The target was an IrrE N-terminal-like domain-containing protein from Clostridium.

Target sequence: MDNINIIVAKLINKYCTNDPFEIANEFGINTIMCPLGNIKGHYLIIANEKVFFINSDLSQIDKTIVCAAILGHTILYSDLTTFCLNLDFNKQIRQFIIELLDNIIL

Starting binder sequence: MNKKEFQKRVDEIIKEYGGSEEAQLKIYELSYLLLKEAMEELAPDMSEEEIKKDPEKRKEIIDYLKQLLQ

The two are predicted to dock like this:
Amino acid sequence: MDNINIIVAKLINKYCTNDPFEIANEFGINTIMCPLGNIKGHYLIIANEKVFFINSDLSQIDKTIVCAAILGHTILYSDLTTFCLNLDFNKQIRQFIIELLDNIIL
Amino acid sequence: MNKKEFQKRVDEIIKEYGGSEEAQLKIYELSYLLLKEAMEELAPDMSEEEIKKDPEKRKEIIDYLKQLLQ
Repeated sequence: MDNINIIVAKLINKYCTNDPFEIANEFGINTIMCPLGNIKGHYLIIANEKVFFINSDLSQIDKTIVCAAILGHTILYSDLTTFCLNLDFNKQIRQFIIELLDNIIL
Repeated sequence: MNKKEFQKRVDEIIKEYGGSEEAQLKIYELSYLLLKEAMEELAPDMSEEEIKKDPEKRKEIIDYLKQLLQ
């Protein structure tokens, strides 16, 4: 049984939103828009804080997708203690994005 | 480092390494350096472990970065 649709449904129900920026804010996770060239985004853990860096040059739709991807990564891989060099859009992350943003993505 | 200098360094990395994994690593390290510099600016006498225990200082550092990069 795949738990991602259940996880996402619980998030949406708990916070009454599917906006990944609003959900990240509820988790106490900070998002920073910055010029990352052709890199979509990443996140850092410093002083026990997760900080999302999202490329300021992306469209609003792409910023939302990237935010959802980073959020999914932090939730699905919650015991990572060190390190996400790259956004990884593996099967689970893609499913998380689709489940969360299905009604937003055109 | 300020927003202009950060952008310049990102542009230089992309010019040299393109969209390669090396560019991704270098931009990650640059973002980490930006955070480290903010910590040194706003909390010069605190270790990372002391900052970890001080939610108000952490918020101050993050707010500084948001303002810097706006």

All structures and binding effects described here were computed, and none were measured.

The first mutant carried Q7W in helix 1 of the binder, where Gln7 had rested against the target's Pro35. It was predicted to bind far worse than the starting sequence, which remained the working design. The mutant could not be placed reliably on the target, possibly because a bulky indole did not fit beside the proline's loop.

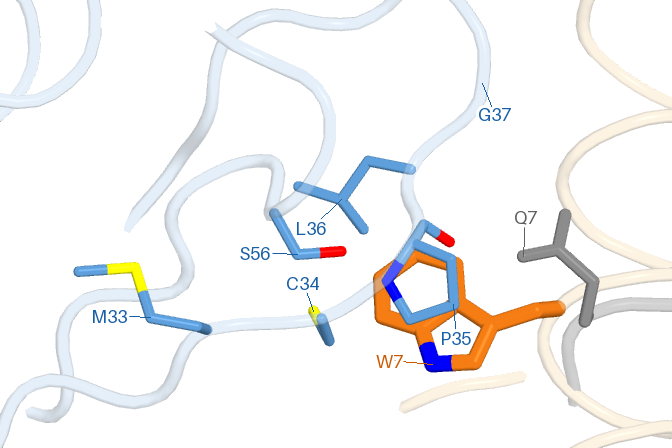
Q7W is overlaid on the earlier design's pose, with the old side chain in gray, the new one in orange and target residues, including Cys34, Pro35 and Leu36, in blue. The close-ups each come from a single predicted structure, whose polar contacts are dashed; the text follows the consensus of the predictions, so the two can differ.

L35H, K36Q and E48D were made together. In helix 2, Leu35 had contacted the target's Leu44 and Ile46 and Lys36 had no consistent partner, while Glu48 in helix 3 had grazed the target's Ile46 and Ala47. Predicted binding was about the same, and the mutations were not kept. His35 retained the Ile46 contact, Gln36 stayed free and Asp48 brushed Ala47. Histidine may have covered enough of the hydrophobic strand to stand in for leucine.

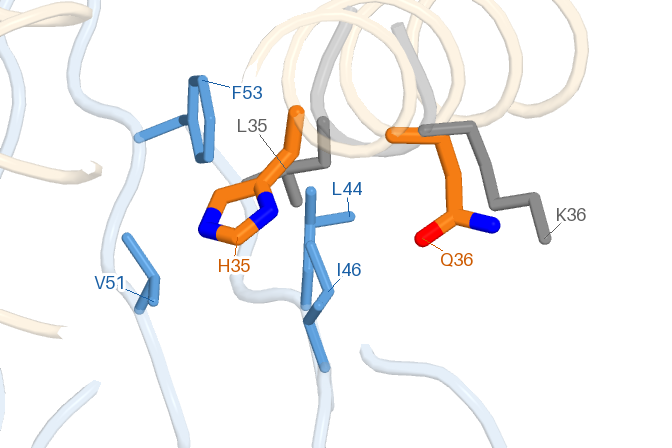
L35H and K36Q are shown with target residues Leu44, Ile46, Val51 and Phe53.

Y32I replaced a helix 2 tyrosine that had lain across the target's Leu44 and Ile46. This mutant came out level with the working design in the prediction and was set aside. The new isoleucine reached only Leu44, suggesting that the ring and its contact with Ile46 contributed little.

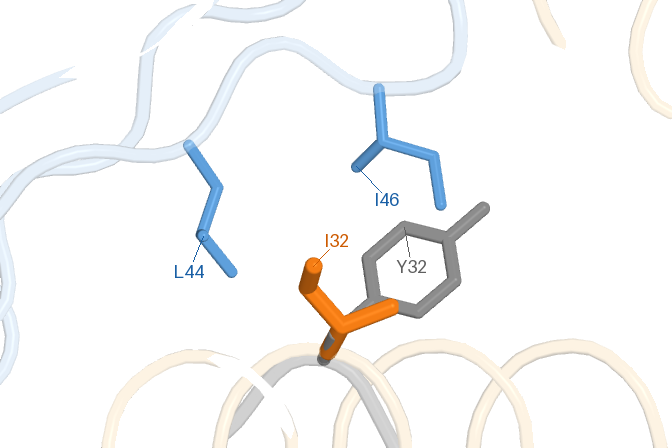
Y32I is shown beside the target's Leu44 and Ile46.

K52S in helix 3 was paired with I62M in helix 4. Lys52 had touched the target's Ala47 and Asn48, and Ile62 its Asn30 and Val51. The pair was predicted to bind better and became the working design. Ser52 touched only Ala47, while Met62 kept both of isoleucine's partners. Flexible methionine may have fitted the strands more comfortably, or a short serine may have suited the loop, but neither mutation was tested alone.

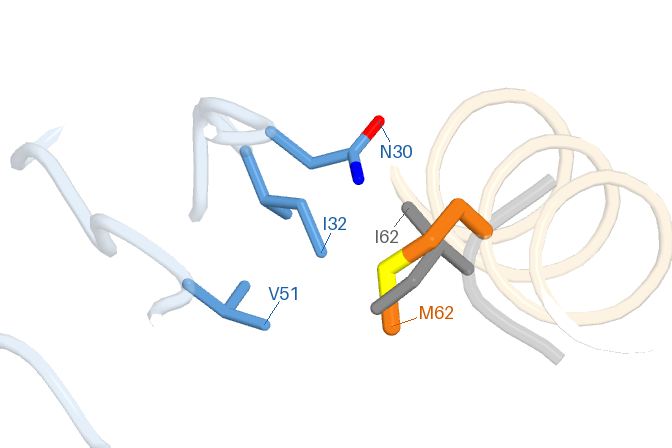
I62M is shown with target residues Asn30, Ile32 and Val51.

I14H altered a helix 1 residue that had only skimmed the target's Asn38. The mutation was expected to make little difference and was not retained. His14 lay against Asn38 and hydrogen-bonded to its backbone, but the binder's Val10 lost contact with the target's Leu36. The gain and the loss may have offset each other.

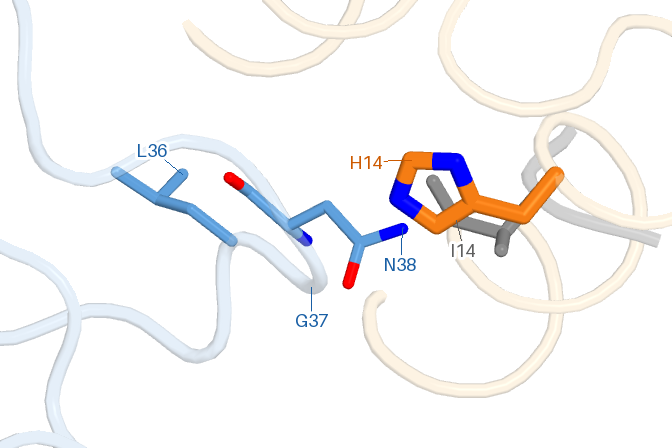
I14H is shown near the target's Leu36, Gly37 and Asn38.

In helix 2, I27N put an amide in place of an isoleucine that had packed against the target's Ile39. The result was a poorer predicted binder, so Ile27 stayed. Asn27 still touched Ile39, but the binder moved: its Phe6 left the target's Cys34, Pro35 and Leu36 for Ile65 and Ile98, and its Lys3 formed a salt bridge with the target's Asp102. A polar side chain probably held the hydrophobic Ile39 less securely.

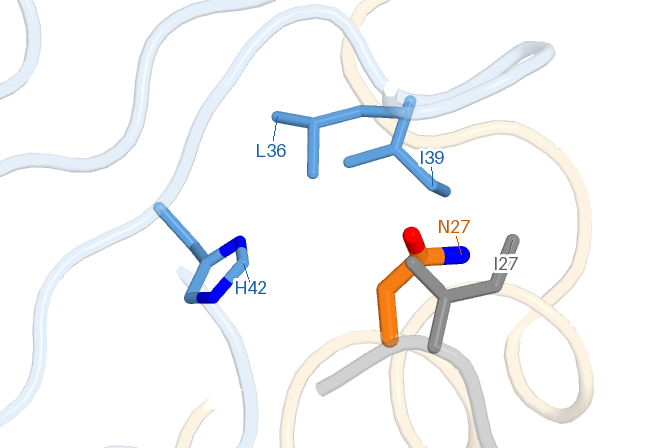
I27N is shown with target residues Leu36, Ile39 and His42.

The next mutant combined F6W, G18T and Q24V. Phe6 in helix 1 had covered the target's Cys34, Pro35 and Leu36, Gly18 in the following loop had just reached its Asn38, and Gln24 in helix 2 had met its Ile39 and Asn86. The combination came out far behind in the prediction and was dropped. No dependable bound structure emerged. Crowding by tryptophan, loss of glycine's backbone freedom or the shorter reach of valine could each have contributed.

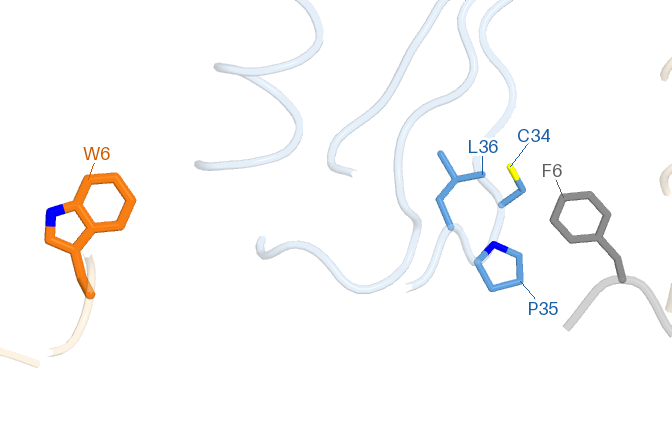
F6W is overlaid on the earlier design's pose beside the target's Cys34, Pro35 and Leu36.

Y32K introduced a positive charge where the binder's Tyr32 had contacted the target's Leu44 and Ile46. Predicted binding hardly changed, and the working design kept its tyrosine. Lys32 touched Leu44 alone, as isoleucine had. The aliphatic stretch of lysine apparently supplied what little packing this position needed.

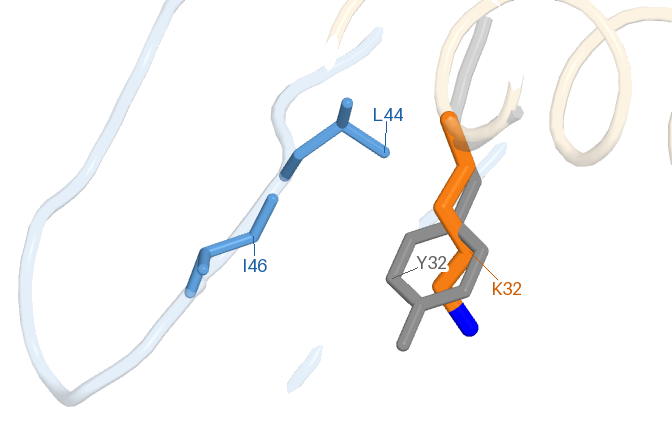
Y32K is shown against the target's Leu44 and Ile46.

F6I exchanged the binder's ring over the target's Cys34, Pro35 and Leu36 for a branched aliphatic side chain. It was predicted to bind worse and was rejected. The binder adopted a different pose, with Ile6 against the target's Ile98 and Leu101, and Met1 making backbone hydrogen bonds to the target's Asn103 and Ile104. The binder's Gln7, Val10 and Leu25 lost their former partners. The mutation seemed to tip the balance toward another arrangement, whose new contacts did not make up for those lost.

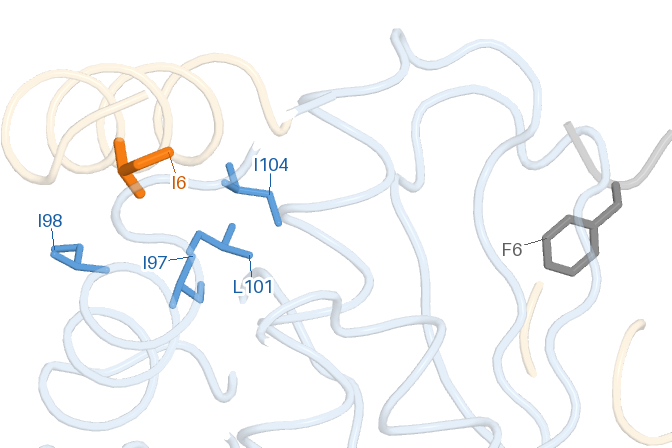
F6I is shown with the old binder overlaid on the new pose, near target residues Ile97, Ile98, Leu101 and Ile104.

G18L and E48F added two hydrophobic side chains. The loop residue Gly18 had made marginal contact with the target's Asn38, and Glu48 in helix 3 had rested on its Ile46 and Ala47. Together the mutations were expected to hurt badly, and neither was kept. The position of the binder was too uncertain to assign contacts. Leucine may have strained a turn suited to glycine, although a poor fit of Phe48 was also possible.

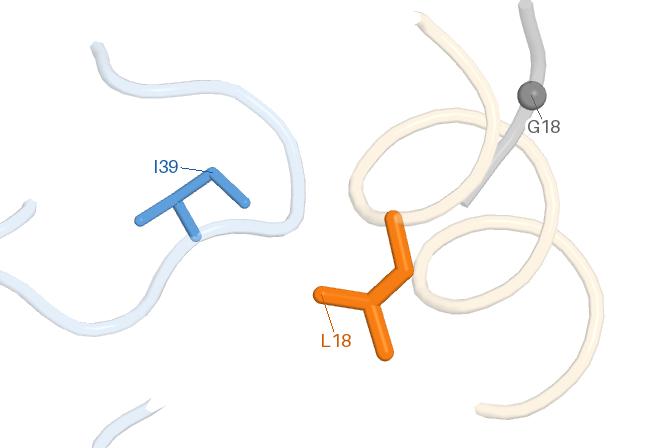
G18L is overlaid on the earlier design's pose near the target's Ile39.

Q7Y, L25Y and S52L changed one residue in each of the first three helices. Gln7 had touched the target's Pro35, Leu25 its Leu85 and Ser52 its Ala47. This mutant was a much poorer predicted binder and was discarded. It had no well-defined placement on the target. All three side chains had grown next to target loops, so crowding was plausible. The result echoed Q7W, but could not be assigned to position 7 alone.

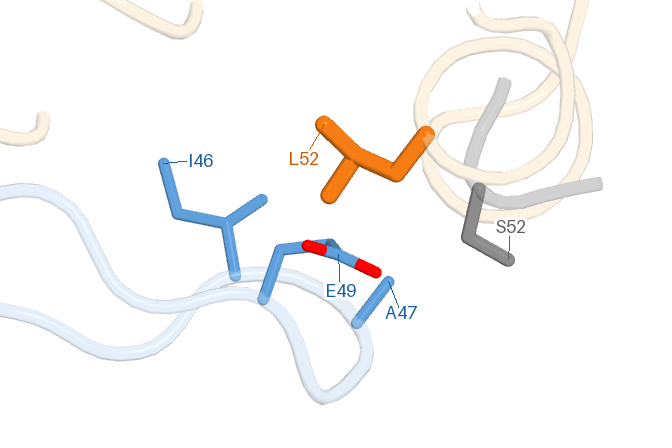
S52L is shown with target residues Ile46, Ala47 and Glu49.

V10F enlarged the helix 1 valine that had sat against the target's Leu36. The mutant fell far behind the working design in the prediction, and Val10 was retained. With no trustworthy complex to inspect, the cause remained uncertain, but the space between the helix and the target loop was probably too small for a phenyl ring.

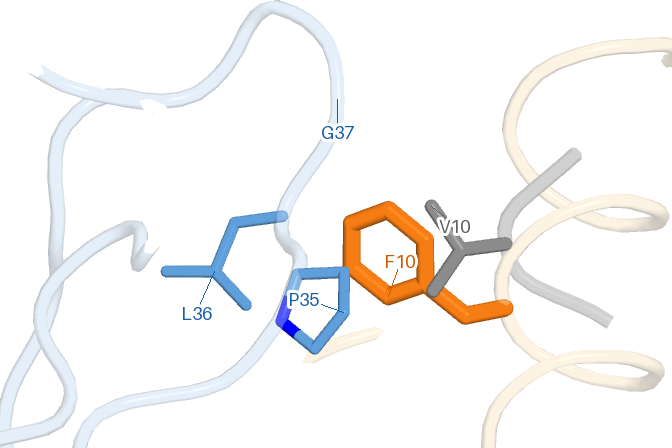
V10F is shown beside the target's Pro35, Leu36 and Gly37.

F6D placed a carboxylate where the binder's Phe6 had met the target's Cys34, Pro35 and Leu36. The mutation was expected to hurt and was not adopted. Asp6 had no lasting contact, and the binder shifted, forming salt bridges from Lys3 and Arg9 to the target's Asp102 and Asp62, respectively. Its Gln7, Val10 and Tyr28 came away from the target's Pro35, Leu36 and His42. A charged group was probably a poor match for the largely nonpolar patch around Pro35.

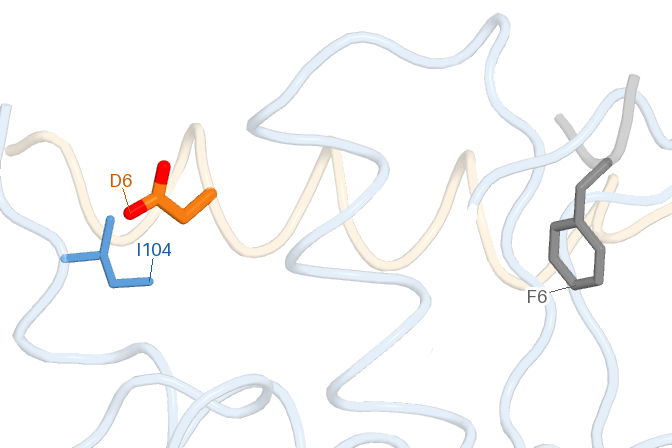
F6D is shown with the old binder overlaid on the new pose, near the target's Ile104.

L65V shortened a helix 4 leucine that had contacted Ile32 on a target strand. It came out ahead in the prediction and joined K52S and I62M in the working design. Val65 touched the same isoleucine, so the contacts did not explain the gain. The smaller side chain may have let the helix settle more easily against the strand.

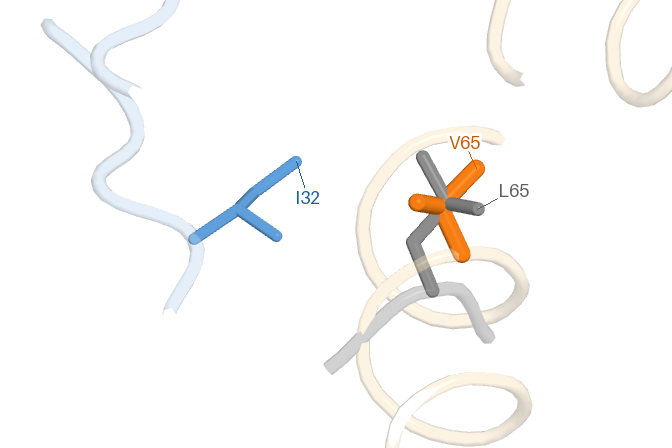
L65V is shown against the target's Ile32.

I27F and S31V in helix 2 were combined with K66Q in helix 4. Ile27 had contacted the target's Ile39. Ser31 had hydrogen-bonded to the target's His42 and touched its Phe53, while Lys66 had hydrogen-bonded to its Asn30 and touched its Ile32. The mutant was predicted to bind worse and was set aside. In an altered pose, Phe27 met the target's Cys34, Leu36 and Phe53, Val31 its Leu44 and Phe53, and Gln66 only its Ile32. The binder's Phe6 again moved to the target's Ile65 and Ile98. The lost hydrogen bonds may have mattered, as may competition between Phe27 and Phe6 for one patch.

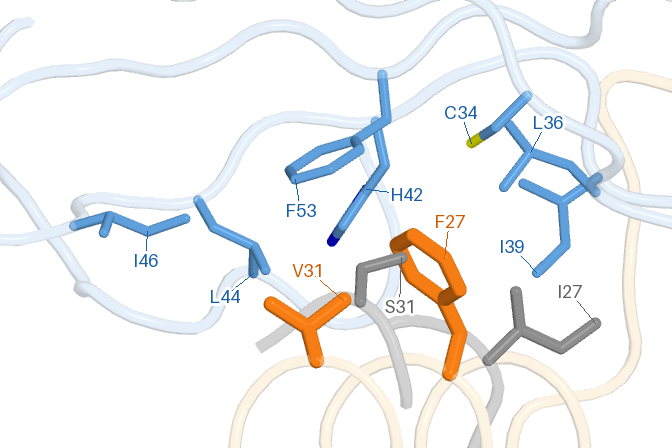
S31V and I27F are shown with target residues including Cys34, Leu36, Ile39, His42 and Phe53.

Q24M, Y32F and L35E all lay in helix 2. Gln24 had touched the target's Ile39, Tyr32 its Leu44 and Ile46, and Leu35 its Leu44, Ile46, Val51 and Phe53. Predicted binding was far worse, leaving the working design unchanged. No reliable binding mode was obtained. Since position 32 had tolerated more drastic changes, suspicion fell mainly on burying Glu35 among hydrophobic residues, though its effect was not isolated.

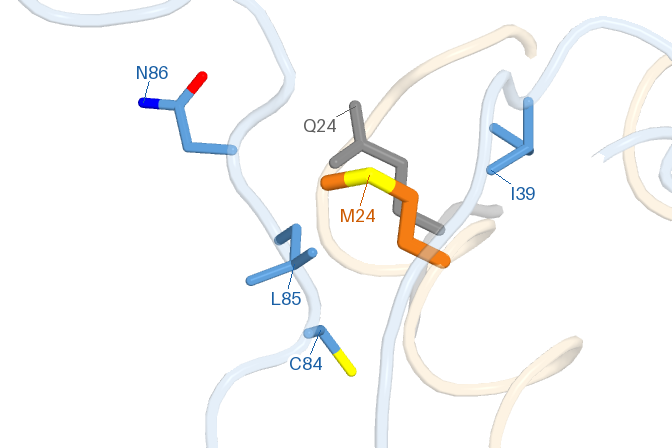
Q24M is overlaid on the earlier design's pose with target residues Ile39, Cys84, Leu85 and Asn86.

I14H was then tried with G19N and Q24E. Ile14 and the loop residue Gly19 had each lightly touched the target's Asn38, and Gln24 had rested on its Ile39. This mutant was a better predicted binder, and all three mutations entered the working design. His14 hydrogen-bonded to the backbone of Asn38, Asn19 also hydrogen-bonded to that residue, and both packed against it. Glu24 stayed on Ile39, while the binder's Val10 again lost the target's Leu36. Because I14H alone had been neutral in an earlier background, the gain probably involved Asn19 or Glu24, perhaps acting together with the histidine.

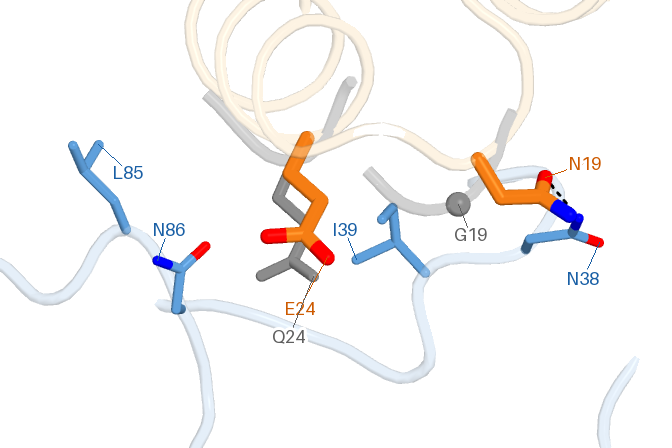
Q24E and G19N are shown with target residues Asn38, Ile39, Leu85 and Asn86.

F6V substituted a small branched residue for the binder's phenylalanine, which still spanned the target's Cys34, Pro35 and Leu36. The prediction was roughly a tie, and Phe6 was kept. Val6 touched only Pro35, but the binder's Val10 regained Leu36, which may have compensated. A ring was therefore dispensable in this background. The contrast with F6I might have reflected the mutations adopted in between, which could have steadied the pose.

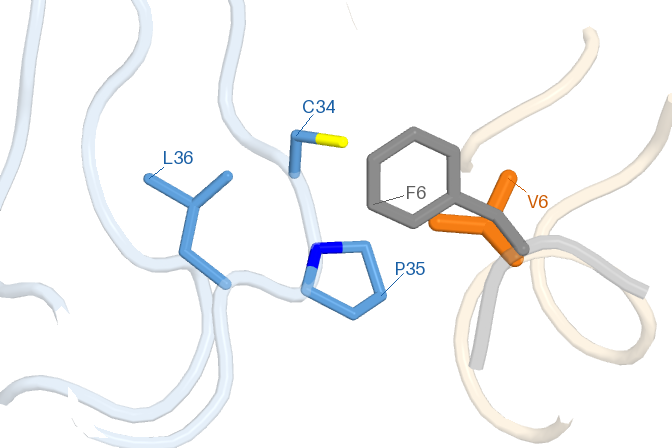
F6V is shown beside the target's Cys34, Pro35 and Leu36.

K3Y and F6Y in helix 1 were made with E24S in helix 2. Lys3 had touched the target's Pro35, Phe6 its Cys34, Pro35 and Leu36, and Glu24 its Ile39. The mutant came out far behind in the prediction and was rejected. Tyr3 stayed on Pro35, and Tyr6 kept Cys34 and Pro35 and hydrogen-bonded to the proline's backbone, but lost Leu36. Ser24 exchanged Ile39 for a hydrogen bond to the target's Asn86. The new polar contacts may have been a poor trade for nonpolar packing, although this did not clearly account for so large a drop.

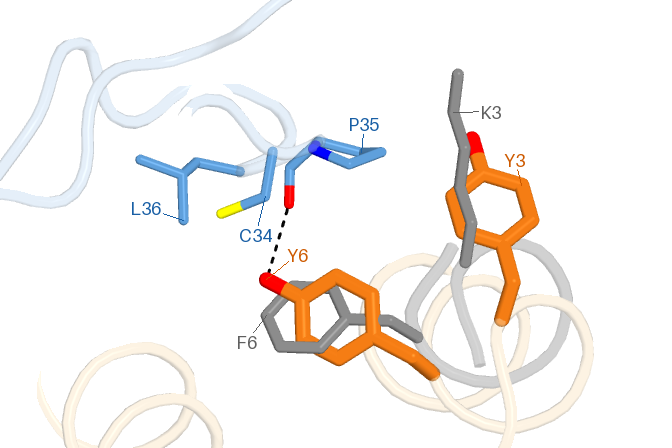
F6Y and K3Y are shown with target residues Cys34, Pro35 and Leu36.

The best design overall carried I14H, G19N, Q24E, K52S, I62M and L65V. It was predicted to bind far better than the starting binder, and its interface was modelled with confidence.

Final binder sequence: MNKKEFQKRVDEIHKEYGNSEEAELKIYELSYLLLKEAMEELAPDMSEEEISKDPEKRKEIMDYVKQLLQ

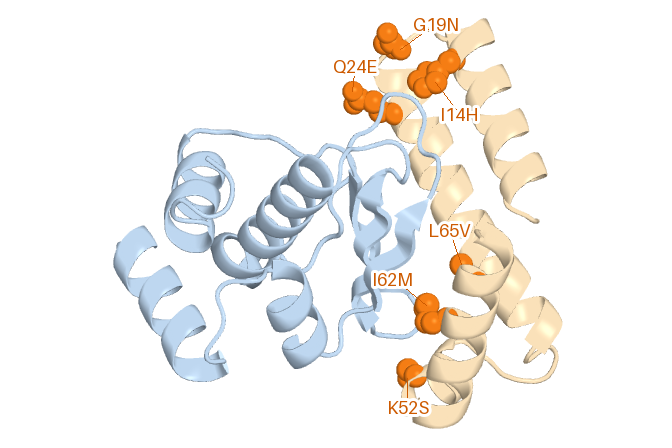
The whole final complex is shown with the target in pale blue, the binder in pale orange and the side chains that differ from the start as orange spheres.

Taken together, the predictions favored a binder that covered the target's hydrophobic strands and placed polar groups around them. Helix 2 carried the center, with Ile27 on the target's Ile39, Tyr28 on its His42, Leu44, Phe83 and Leu85, a small Ser31 hydrogen-bonded to its His42, and Leu35 on its Leu44, Ile46, Val51 and Phe53. Binder position 32 accepted aromatic, aliphatic or basic side chains. Helix 4 did best with the compact Val65 on the target's Ile32 and with Met62, adopted alongside Ser52 in helix 3, while its Arg58 paired with the target's Glu49. Near the target's Asn38, the favored set was the hydrogen-bonding His14 and Asn19 together with Glu24. Binder position 6 suited a nonpolar residue on the target's Pro35, either phenylalanine or, in the best design, valine.

The predictions disfavored large aromatics at binder positions 7 and 10, aspartate or isoleucine at 6 in the background tested, and asparagine at 27. Replacing the binder's Gly18 or placing an acid at position 35 also looked risky, though only on the evidence of combined mutations. Added hydrogen bonds and salt bridges did not improve predicted binding when the binder shifted away from the target's Cys34, Pro35 and Leu36 to make them.